The target is a DUF2922 domain-containing protein from Acetobacterium.

Target sequence: MAANTILQLTFKRSDLKTTTMSITNPKPGLTVDAVNTAMAGIIAKNIFAPDGMDLISKAKAELVVTDTTSFSMS

Starting antibody Fv, numbered sequentially along each chain: VH: EVKLLESGGGLVQPGGSLKLSCAASGFTIDDEIMNWVRQAPGKGLEWIGEINPLIGIKNYTPSLKDKFIISRDNAKNTLYLQMIKVRSEDTALYYCVRERPTPLDFDSWGQGTLVTVSA VL: QAVVTQESALTTSPGETVTLTCRSSTGASVARYLVNWVQEKPDHLFTGLIGGKLNRIPGVPARFSGSLIGDKAALTITGAQTEDEAIYFCALESLNFTVFGGGTKLTVL

The predicted pose of the binder on its target:
């Protein structure tokens, strides 16, 4: 049995659409406070060029765990 | 008291490799954004890159990515900079710098370790 | 990649107020970045002064303040002291990179 963990951080943009940042193999034992701090830092640092819409708020954060069971075929 | 102590600098030939260390005390390195910055003789500061432990992201100055690898060992509370295929332009003092995730400030600097790349 | 511009040198006197500036040469306002200020004293002694939220880093004297003025970031020293003679760097921080300015040599006579 193999598990794969992805942290998905979803932000609301200034054009009111959303964007998602995916982090593979995130730090184990993540807390809500740590995720909130990281997302606030991303918003604070993501003020840039006209092509890229500013991130204005946190939309959601999800820890996605995929568990794969393989069956051998003969 | 927050302290950052770089080590591992020295004389290295062009094309060689070198791994710098930054021993941290007074805080847990896994809780902070850690940066490497260098200063070539007579020059200003150049940001090399960062590692954000909260979400596992590394970022580098684009012209330097592939030349440097930032890593850390949480058990030793130590930050590393692996230098690959060094050139004379890499001669500099190398600093580790703590950046607090809140309020995003570069609040603590080490004393630096000198890397000299002989021609 | 952004180029960060600072005055190369400024001279002031003890007790005077001096303002150092920092701007991006790419035309973007510095309000699009988190701006840090760092002091370098002799023997490569670096001390953080002002963080990205214009916060004064703990232990930094109250005479140092950071602000945004138009399209520039500013470090103001209100009542400069002789020990403030140093090189001052600004750093413009974004999500993927940080760029330091060339530094301003402040002389206090």
């Amino acid at each position: 049995m193999a598990a794969n963990t992805i942290l998905q951080l979803t932000f609301k943009r200034s054009d009111l659409k959303t964007t998602t940042m995916s982090i593979t193999n995130p730090k184990p034992g993540l807390t809500v406070d740590a995720v909130n701090t990281a997302m606030a830092g991303i918003i604070a640092k993501n003020i840039f060029a006209p092509d890229g819409m500013d991130l204005i708020s946190k939309a959601k954060a999800e820890l996605v765990v995929t568990d794969t069971t393989s069956f051998s075929m003969s | 008291e927050v302290k950052l102590l770089e080590s591992g600098g020295g004389l290295v030939q062009p094309g060689g490799s070198l791994k710098l260390s930054c021993a941290a005390s007074g805080f847990t390195i896994d809780d902070e954004i850690m940066n490497w910055v260098r200063q070539a003789p007579g020059k200003g500061l150049e940001w090399i890159g960062e590692i954000n432990p909260l979400i596992g992201i590394k970022n580098y100055t684009p012209s330097l990515k592939d030349k440097f690898i930032i890593s850390r060992d949480n058990a030793k509370n130590t930050l590393y900079l692996q230098m690959i295929k060094v050139r004379s332009e890499d001669t500099a003092l190398y600093y580790c710098v703590r950046e607090r995730p809140t309020p995003l400030d570069f609040d603590s600097w080490g004393q630096g370790t000198l890397v000299t790349v002989s021609a | 990649q952004a180029v960060v511009t600072q005055e190369s040198a400024l001279t002031t006197s003890p007790g005077e107020t001096v303002t150092l500036t920092c701007r991006s040469s790419t035309g973007a306002s510095v309000a699009r970045y988190l701006v840090n200020w760092v002091q370098e004293k002799p023997d490569h002694l670096f001390t953080g002064l002002i963080g990205g939220k214009l916060n004064r880093i703990p232990g930094v004297p109250a005479r140092f303040s950071g602000s945004l003025i138009g399209d520039k970031a500013a470090l103001t020293i209100t009542g400069a002291q002789t020990e403030d003679e140093a090189i001052y760097f600004c750093a413009l921080e974004s999500l993927n990179f940080t760029v330091f300015g060339g530094g301003t040599k402040l002389t206090v006579l």

Every structure and binding outcome described here comes from computational prediction, not measurement.

## Round 1: heavy-chain Leu104

The edit is heavy-chain leucine 104 to tyrosine, in CDR-H3, where the leucine grazes target Gly41, Ala44 and Lys45. Predicted binding is reduced, so the starting design remains the baseline. The variant cannot be placed reliably on the target, though a plausible explanation is that the ring is too bulky to fit against this helix.

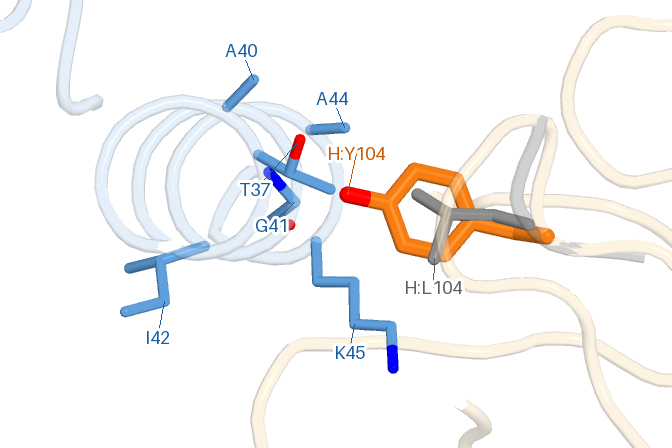
Heavy-chain leucine 104 (gray) to tyrosine (orange), overlaid on the earlier pose, with the target's Gly41, Ala44, Lys45 and neighbors in blue. These views use one predicted model apiece and draw its polar contacts as dashes; the text goes by what most predictions agree on, which may be fewer bonds.

## Round 2: heavy-chain Thr28 and light-chain Glu93

This round combines heavy-chain threonine 28 to asparagine (CDR-H1) with light-chain glutamate 93 to aspartate (CDR-L3). The threonine has no stable target contact, while the glutamate lies against target Lys45 and forms a salt bridge with it.

Computed binding goes up, and both edits enter the baseline. The asparagine also lacks a stable contact, and the aspartate keeps the glutamate's interactions. The shorter acid may hold the lysine in better geometry, but neither edit can be credited alone.

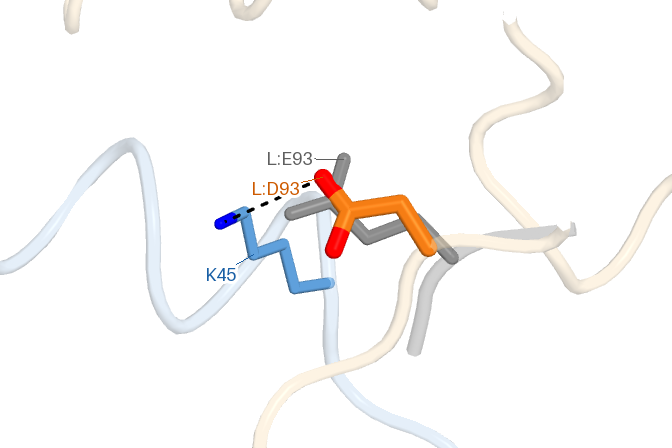
Light-chain glutamate 93 to aspartate, beside target Lys45.

## Round 3: heavy-chain Pro103

Heavy-chain proline 103 to aspartate changes a CDR-H3 residue with no persistent target contact. Predicted binding is essentially unchanged, and the proline stays. The aspartate finds no partner either. Heavy-chain Glu50 loses its salt bridge to target Lys45, and heavy-chain Ile55 its contact with target Ala38, at no evident cost.

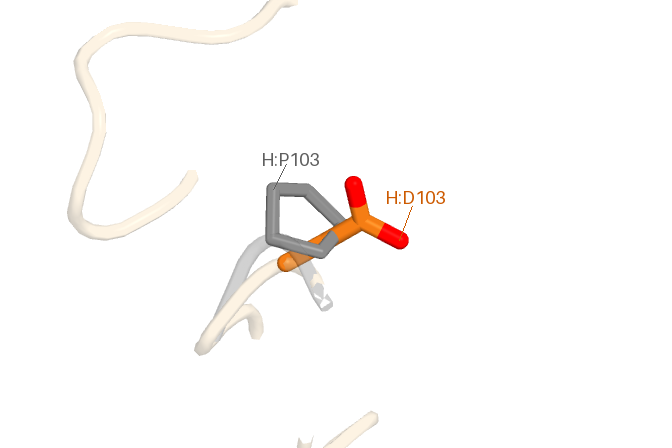
Heavy-chain proline 103 to aspartate, with no target residue near enough to draw.

## Round 4: heavy-chain Pro53

In CDR-H2, heavy-chain proline 53 to glycine replaces a residue that only brushes target Lys27. The variant is predicted to bind more tightly and becomes the baseline.

The glycine makes a backbone hydrogen bond with that lysine. Heavy-chain Leu54 also settles against target Ala38, and heavy-chain Leu104 against target Lys45. Proline restricts backbone angles, so glycine probably lets the loop adopt a closer fit.

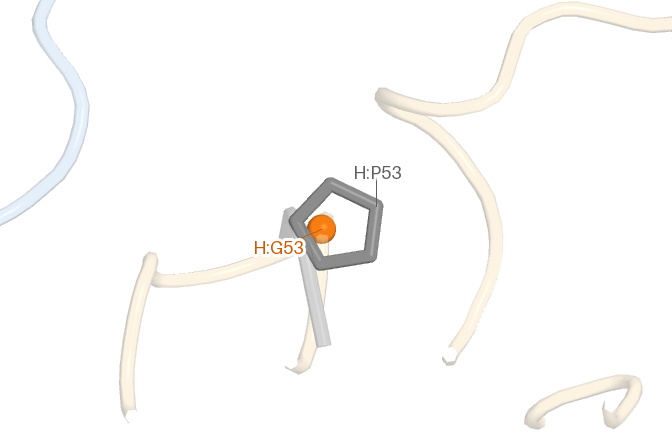
Heavy-chain proline 53 to glycine, with no target residues drawn.

## Round 5: heavy-chain Thr102

Next is heavy-chain threonine 102 to isoleucine, at a CDR-H3 position in marginal contact with target Thr37. Computed binding holds about level, so the baseline stands. The isoleucine does pack against that target threonine, but the added contact seems to be worth little.

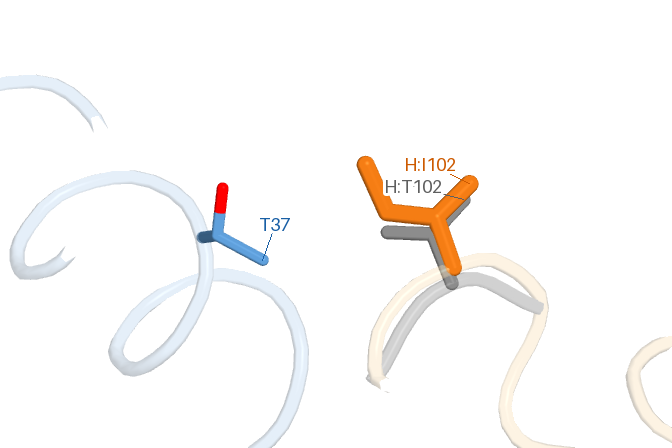
Heavy-chain threonine 102 to isoleucine, near target Thr37.

## Round 6: heavy-chain Asn52

Heavy-chain asparagine 52 to leucine alters a CDR-H2 residue that just reaches target Ala38. Predicted binding is sharply reduced, and the edit is dropped. No dependable bound arrangement emerges, so contacts cannot explain the loss. Asparagine often supports loops through internal hydrogen bonds, a role it may have here.

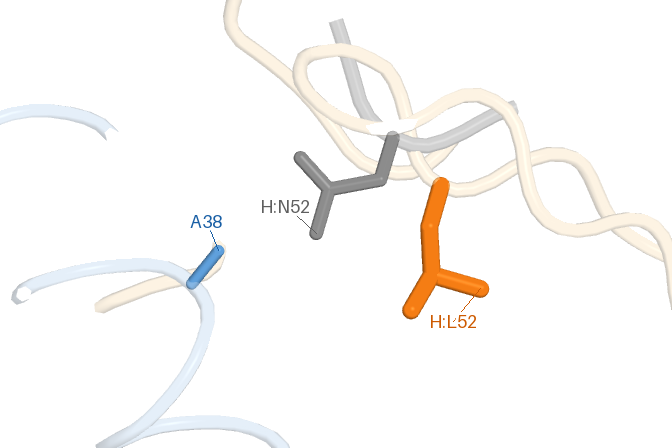
Heavy-chain asparagine 52 to leucine, near target Ala38.

## Round 7: light-chain Asp93

The edit is light-chain aspartate 93 to glycine, where the aspartate rests against target Lys45 and pairs with its charge. Computed binding goes down steeply, and the aspartate is retained.

Glycine makes no lasting target contact, and new packing between heavy-chain Pro101 and target Thr37 does not compensate. Since both glutamate and aspartate engage the lysine, this position appears to need an acidic side chain.

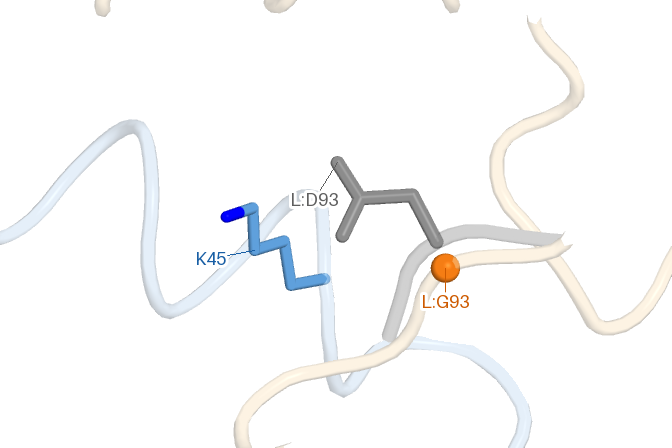
Light-chain aspartate 93 to glycine, beside target Lys45.

## Round 8: heavy-chain Leu104

Heavy-chain leucine 104 to asparagine replaces a side chain that now sits against target Gly41 and Lys45. The edit is expected to reduce affinity greatly and is not kept.

The asparagine only skims target Ala44 and Lys45. Elsewhere, heavy-chain Leu54 gains a backbone hydrogen bond to target Lys27, and heavy-chain Pro101 meets target Thr37. Together with the tyrosine result, this suggests that the helix surface suits a medium-sized nonpolar residue.

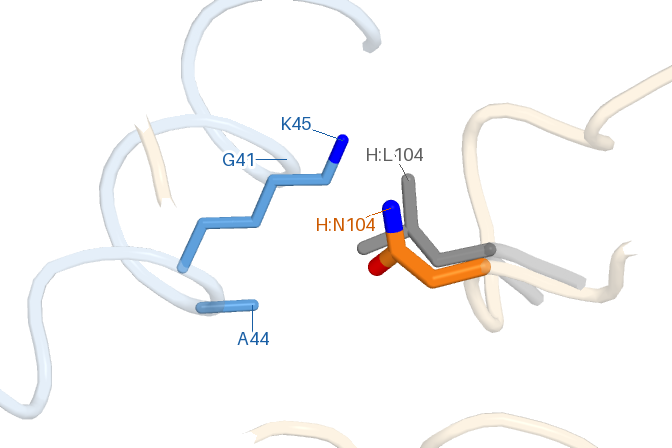
Heavy-chain leucine 104 to asparagine, with target Gly41, Ala44 and Lys45.

## Round 9: heavy-chain Leu54 and Ile55

Two CDR-H2 edits come together: heavy-chain leucine 54 to tryptophan and isoleucine 55 to phenylalanine. The leucine covers target Ala34, Thr37 and Ala38. In the current baseline, the isoleucine nestles among target Leu7, Leu30, Val35 and Ala38, and its backbone hydrogen-bonds to that of target Lys27.

This variant is predicted to bind far more weakly, so neither edit is carried forward. The tryptophan contacts target Lys27 and Ala34, while the phenylalanine shifts to target Leu7, Leu9, Ile23 and Ala38 and lacks the backbone bond. Heavy-chain Asp31 gains a salt bridge to target Lys27, but heavy-chain Gly53 loses its hydrogen bond and light-chain Asp93 its packing against target Lys45. The rings probably displace the loop, although their separate effects are unknown.

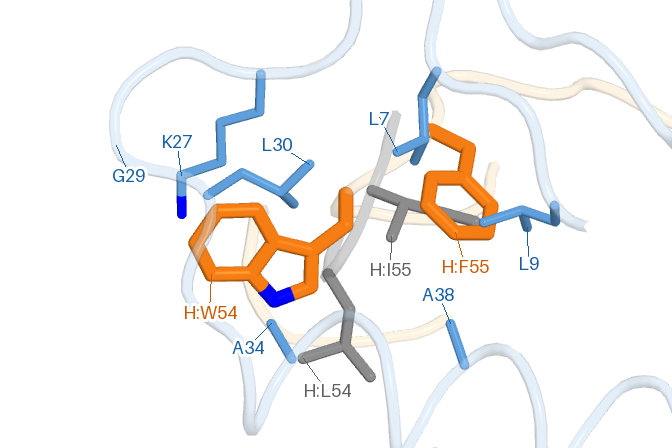
Heavy-chain leucine 54 to tryptophan and isoleucine 55 to phenylalanine, among target Leu7, Leu9, Lys27, Leu30, Ala34 and Ala38.

## Round 10: heavy-chain Leu54

Heavy-chain leucine 54 to proline changes only the residue lying across target Ala34, Thr37 and Ala38. Predicted binding is reduced, and the leucine stays. Proline makes only glancing contact with target Lys27, Leu30 and Ala34, and the hydrogen bond from heavy-chain Gly53 disappears. It likely lacks the reach to cover the helix and may also constrain the loop.

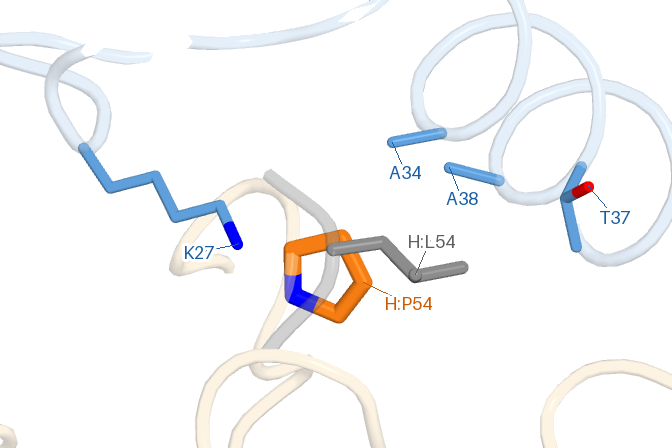
Heavy-chain leucine 54 to proline, with target Lys27, Ala34, Thr37 and Ala38.

## Round 11: heavy-chain Asp30

In CDR-H1, the edit is heavy-chain aspartate 30 to tyrosine. The aspartate engages target Lys27 through packing, a backbone hydrogen bond and a salt bridge. Computed binding goes down, leaving the baseline as it is. Tyrosine still leans on the lysine but loses the polar interactions, which suggests that packing alone cannot replace them.

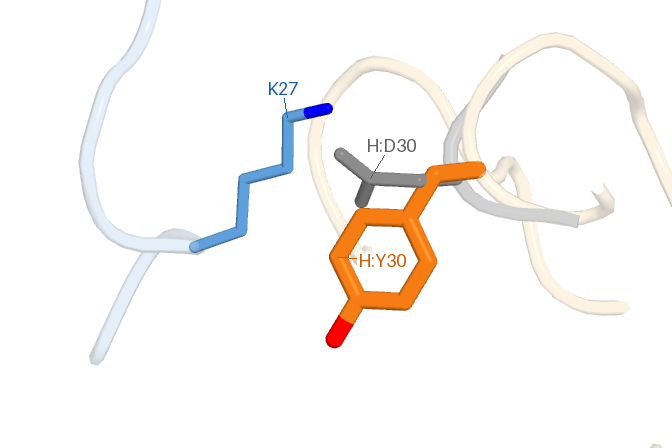
Heavy-chain aspartate 30 to tyrosine, beside target Lys27.

## Round 12: heavy-chain Glu50

Heavy-chain glutamate 50 to asparagine changes a CDR-H2 residue salt-bridged to target Lys45. Predicted binding is about the same, and the edit is not adopted. The asparagine has no consistent target contact. The bridge may be dispensable because light-chain Asp93 and heavy-chain Glu99 already pair with that lysine.

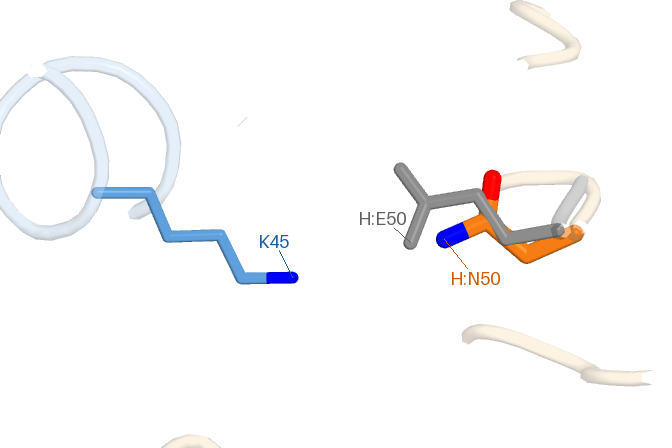
Heavy-chain glutamate 50 to asparagine, near target Lys45.

## Round 13: heavy-chain Leu54

Heavy-chain leucine 54 to isoleucine revisits the contact with target Ala34, Thr37 and Ala38. Expected affinity hardly moves, so the baseline keeps leucine.

Isoleucine retains contact with the target alanines, while heavy-chain Pro101 picks up target Thr37. At target Lys27, a salt bridge from heavy-chain Asp31 appears and the hydrogen bond from heavy-chain Gly53 is lost. A similarly sized aliphatic residue apparently does much the same job.

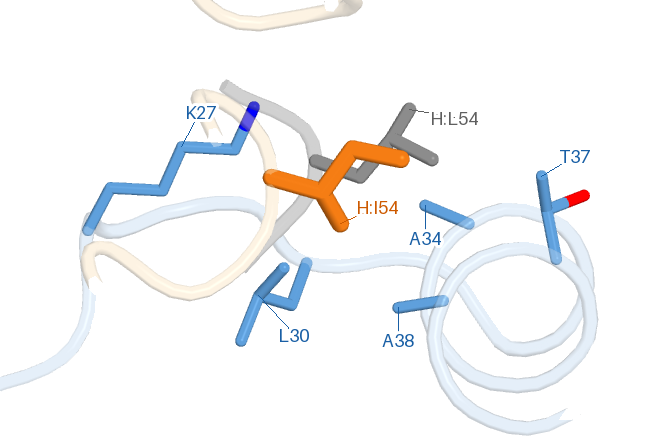
Heavy-chain leucine 54 to isoleucine, with target Lys27, Leu30, Ala34, Thr37 and Ala38.

## Round 14: heavy-chain Ile57

Heavy-chain isoleucine 57 to methionine alters a CDR-H2 residue resting on target Met21 and Ile23. Predicted binding is improved, and this becomes the baseline.

The methionine keeps target Ile23 and trades target Met21 for Ile42. Its longer, flexible side chain plausibly spans the nonpolar surface between strand and helix better. The gain comes despite loss of the heavy-chain Gly53 hydrogen bond, so that bond seems not to be essential.

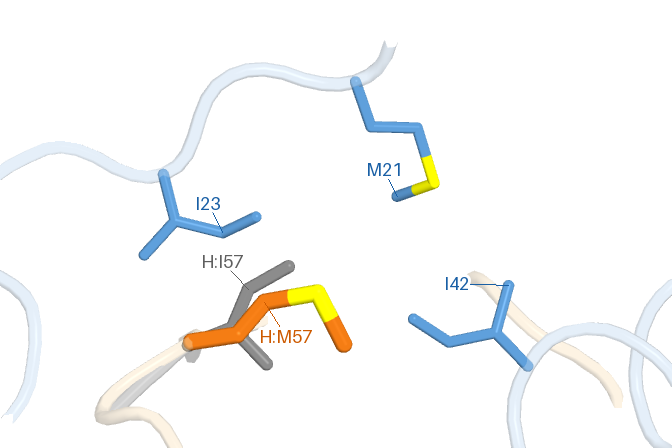
Heavy-chain isoleucine 57 to methionine, with target Met21, Ile23 and Ile42.

## Round 15: heavy-chain Leu54

The edit is heavy-chain leucine 54 to phenylalanine, with the leucine still against target Ala34, Thr37 and Ala38. The variant is predicted to bind more weakly and is set aside. The ring keeps target Ala34 and Thr37 but loses Ala38, while heavy-chain Ile55 gains target Ile23. Tryptophan and proline also miss target Ala38, suggesting that a branched aliphatic shape fits this spot best.

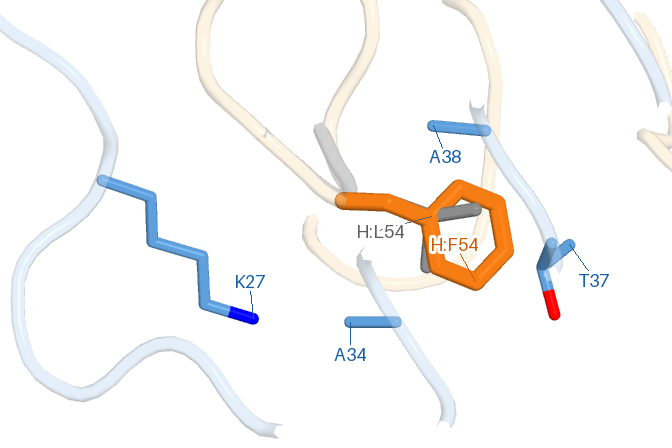
Heavy-chain leucine 54 to phenylalanine, with target Lys27, Ala34, Thr37 and Ala38.

## The resulting design and what the target wants

The best design is the round 14 baseline: VH: EVKLLESGGGLVQPGGSLKLSCAASGFNIDDEIMNWVRQAPGKGLEWIGEINGLIGMKNYTPSLKDKFIISRDNAKNTLYLQMIKVRSEDTALYYCVRERPTPLDFDSWGQGTLVTVSA VL: QAVVTQESALTTSPGETVTLTCRSSTGASVARYLVNWVQEKPDHLFTGLIGGKLNRIPGVPARFSGSLIGDKAALTITGAQTEDEAIYFCALDSLNFTVFGGGTKLTVL

It carries heavy-chain Asn28, Gly53 and Met57, plus light-chain Asp93. Its interface is modelled with confidence, and it is predicted to bind far more tightly than the starting design.

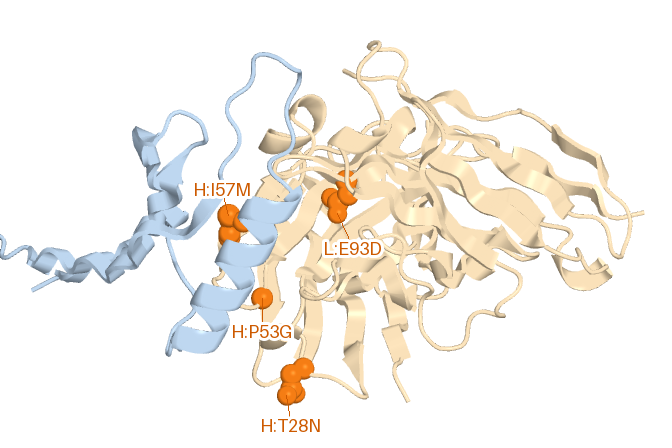
The final complex, with the target pale blue, the binder pale orange and side chains that differ from the start as orange spheres.

The predictions favor acids facing the target's lysines, especially light-chain Asp93 at target Lys45 and heavy-chain Asp30 at target Lys27. Heavy-chain Glu50 appears replaceable. Heavy-chain Glu99 and light-chain Leu34 and Leu95 also surround target Lys45, and light-chain Arg32 pairs with target Asp54, but their importance is untested.

The nonpolar surface is predicted to suit nonaromatic hydrophobic residues on the heavy chain: leucine or isoleucine at 54, isoleucine at 55 (varied only in a paired edit), methionine at 57 and leucine at 104. Within CDR-H2, heavy-chain Asn52 and Gly53 are favored, probably for loop shape.

The predictions argue against removing the acid at light-chain 93 or heavy-chain 30. On the heavy chain, they also disfavor aromatic rings at 54 or 104, proline at 53 or 54, leucine at 52 and asparagine at 104.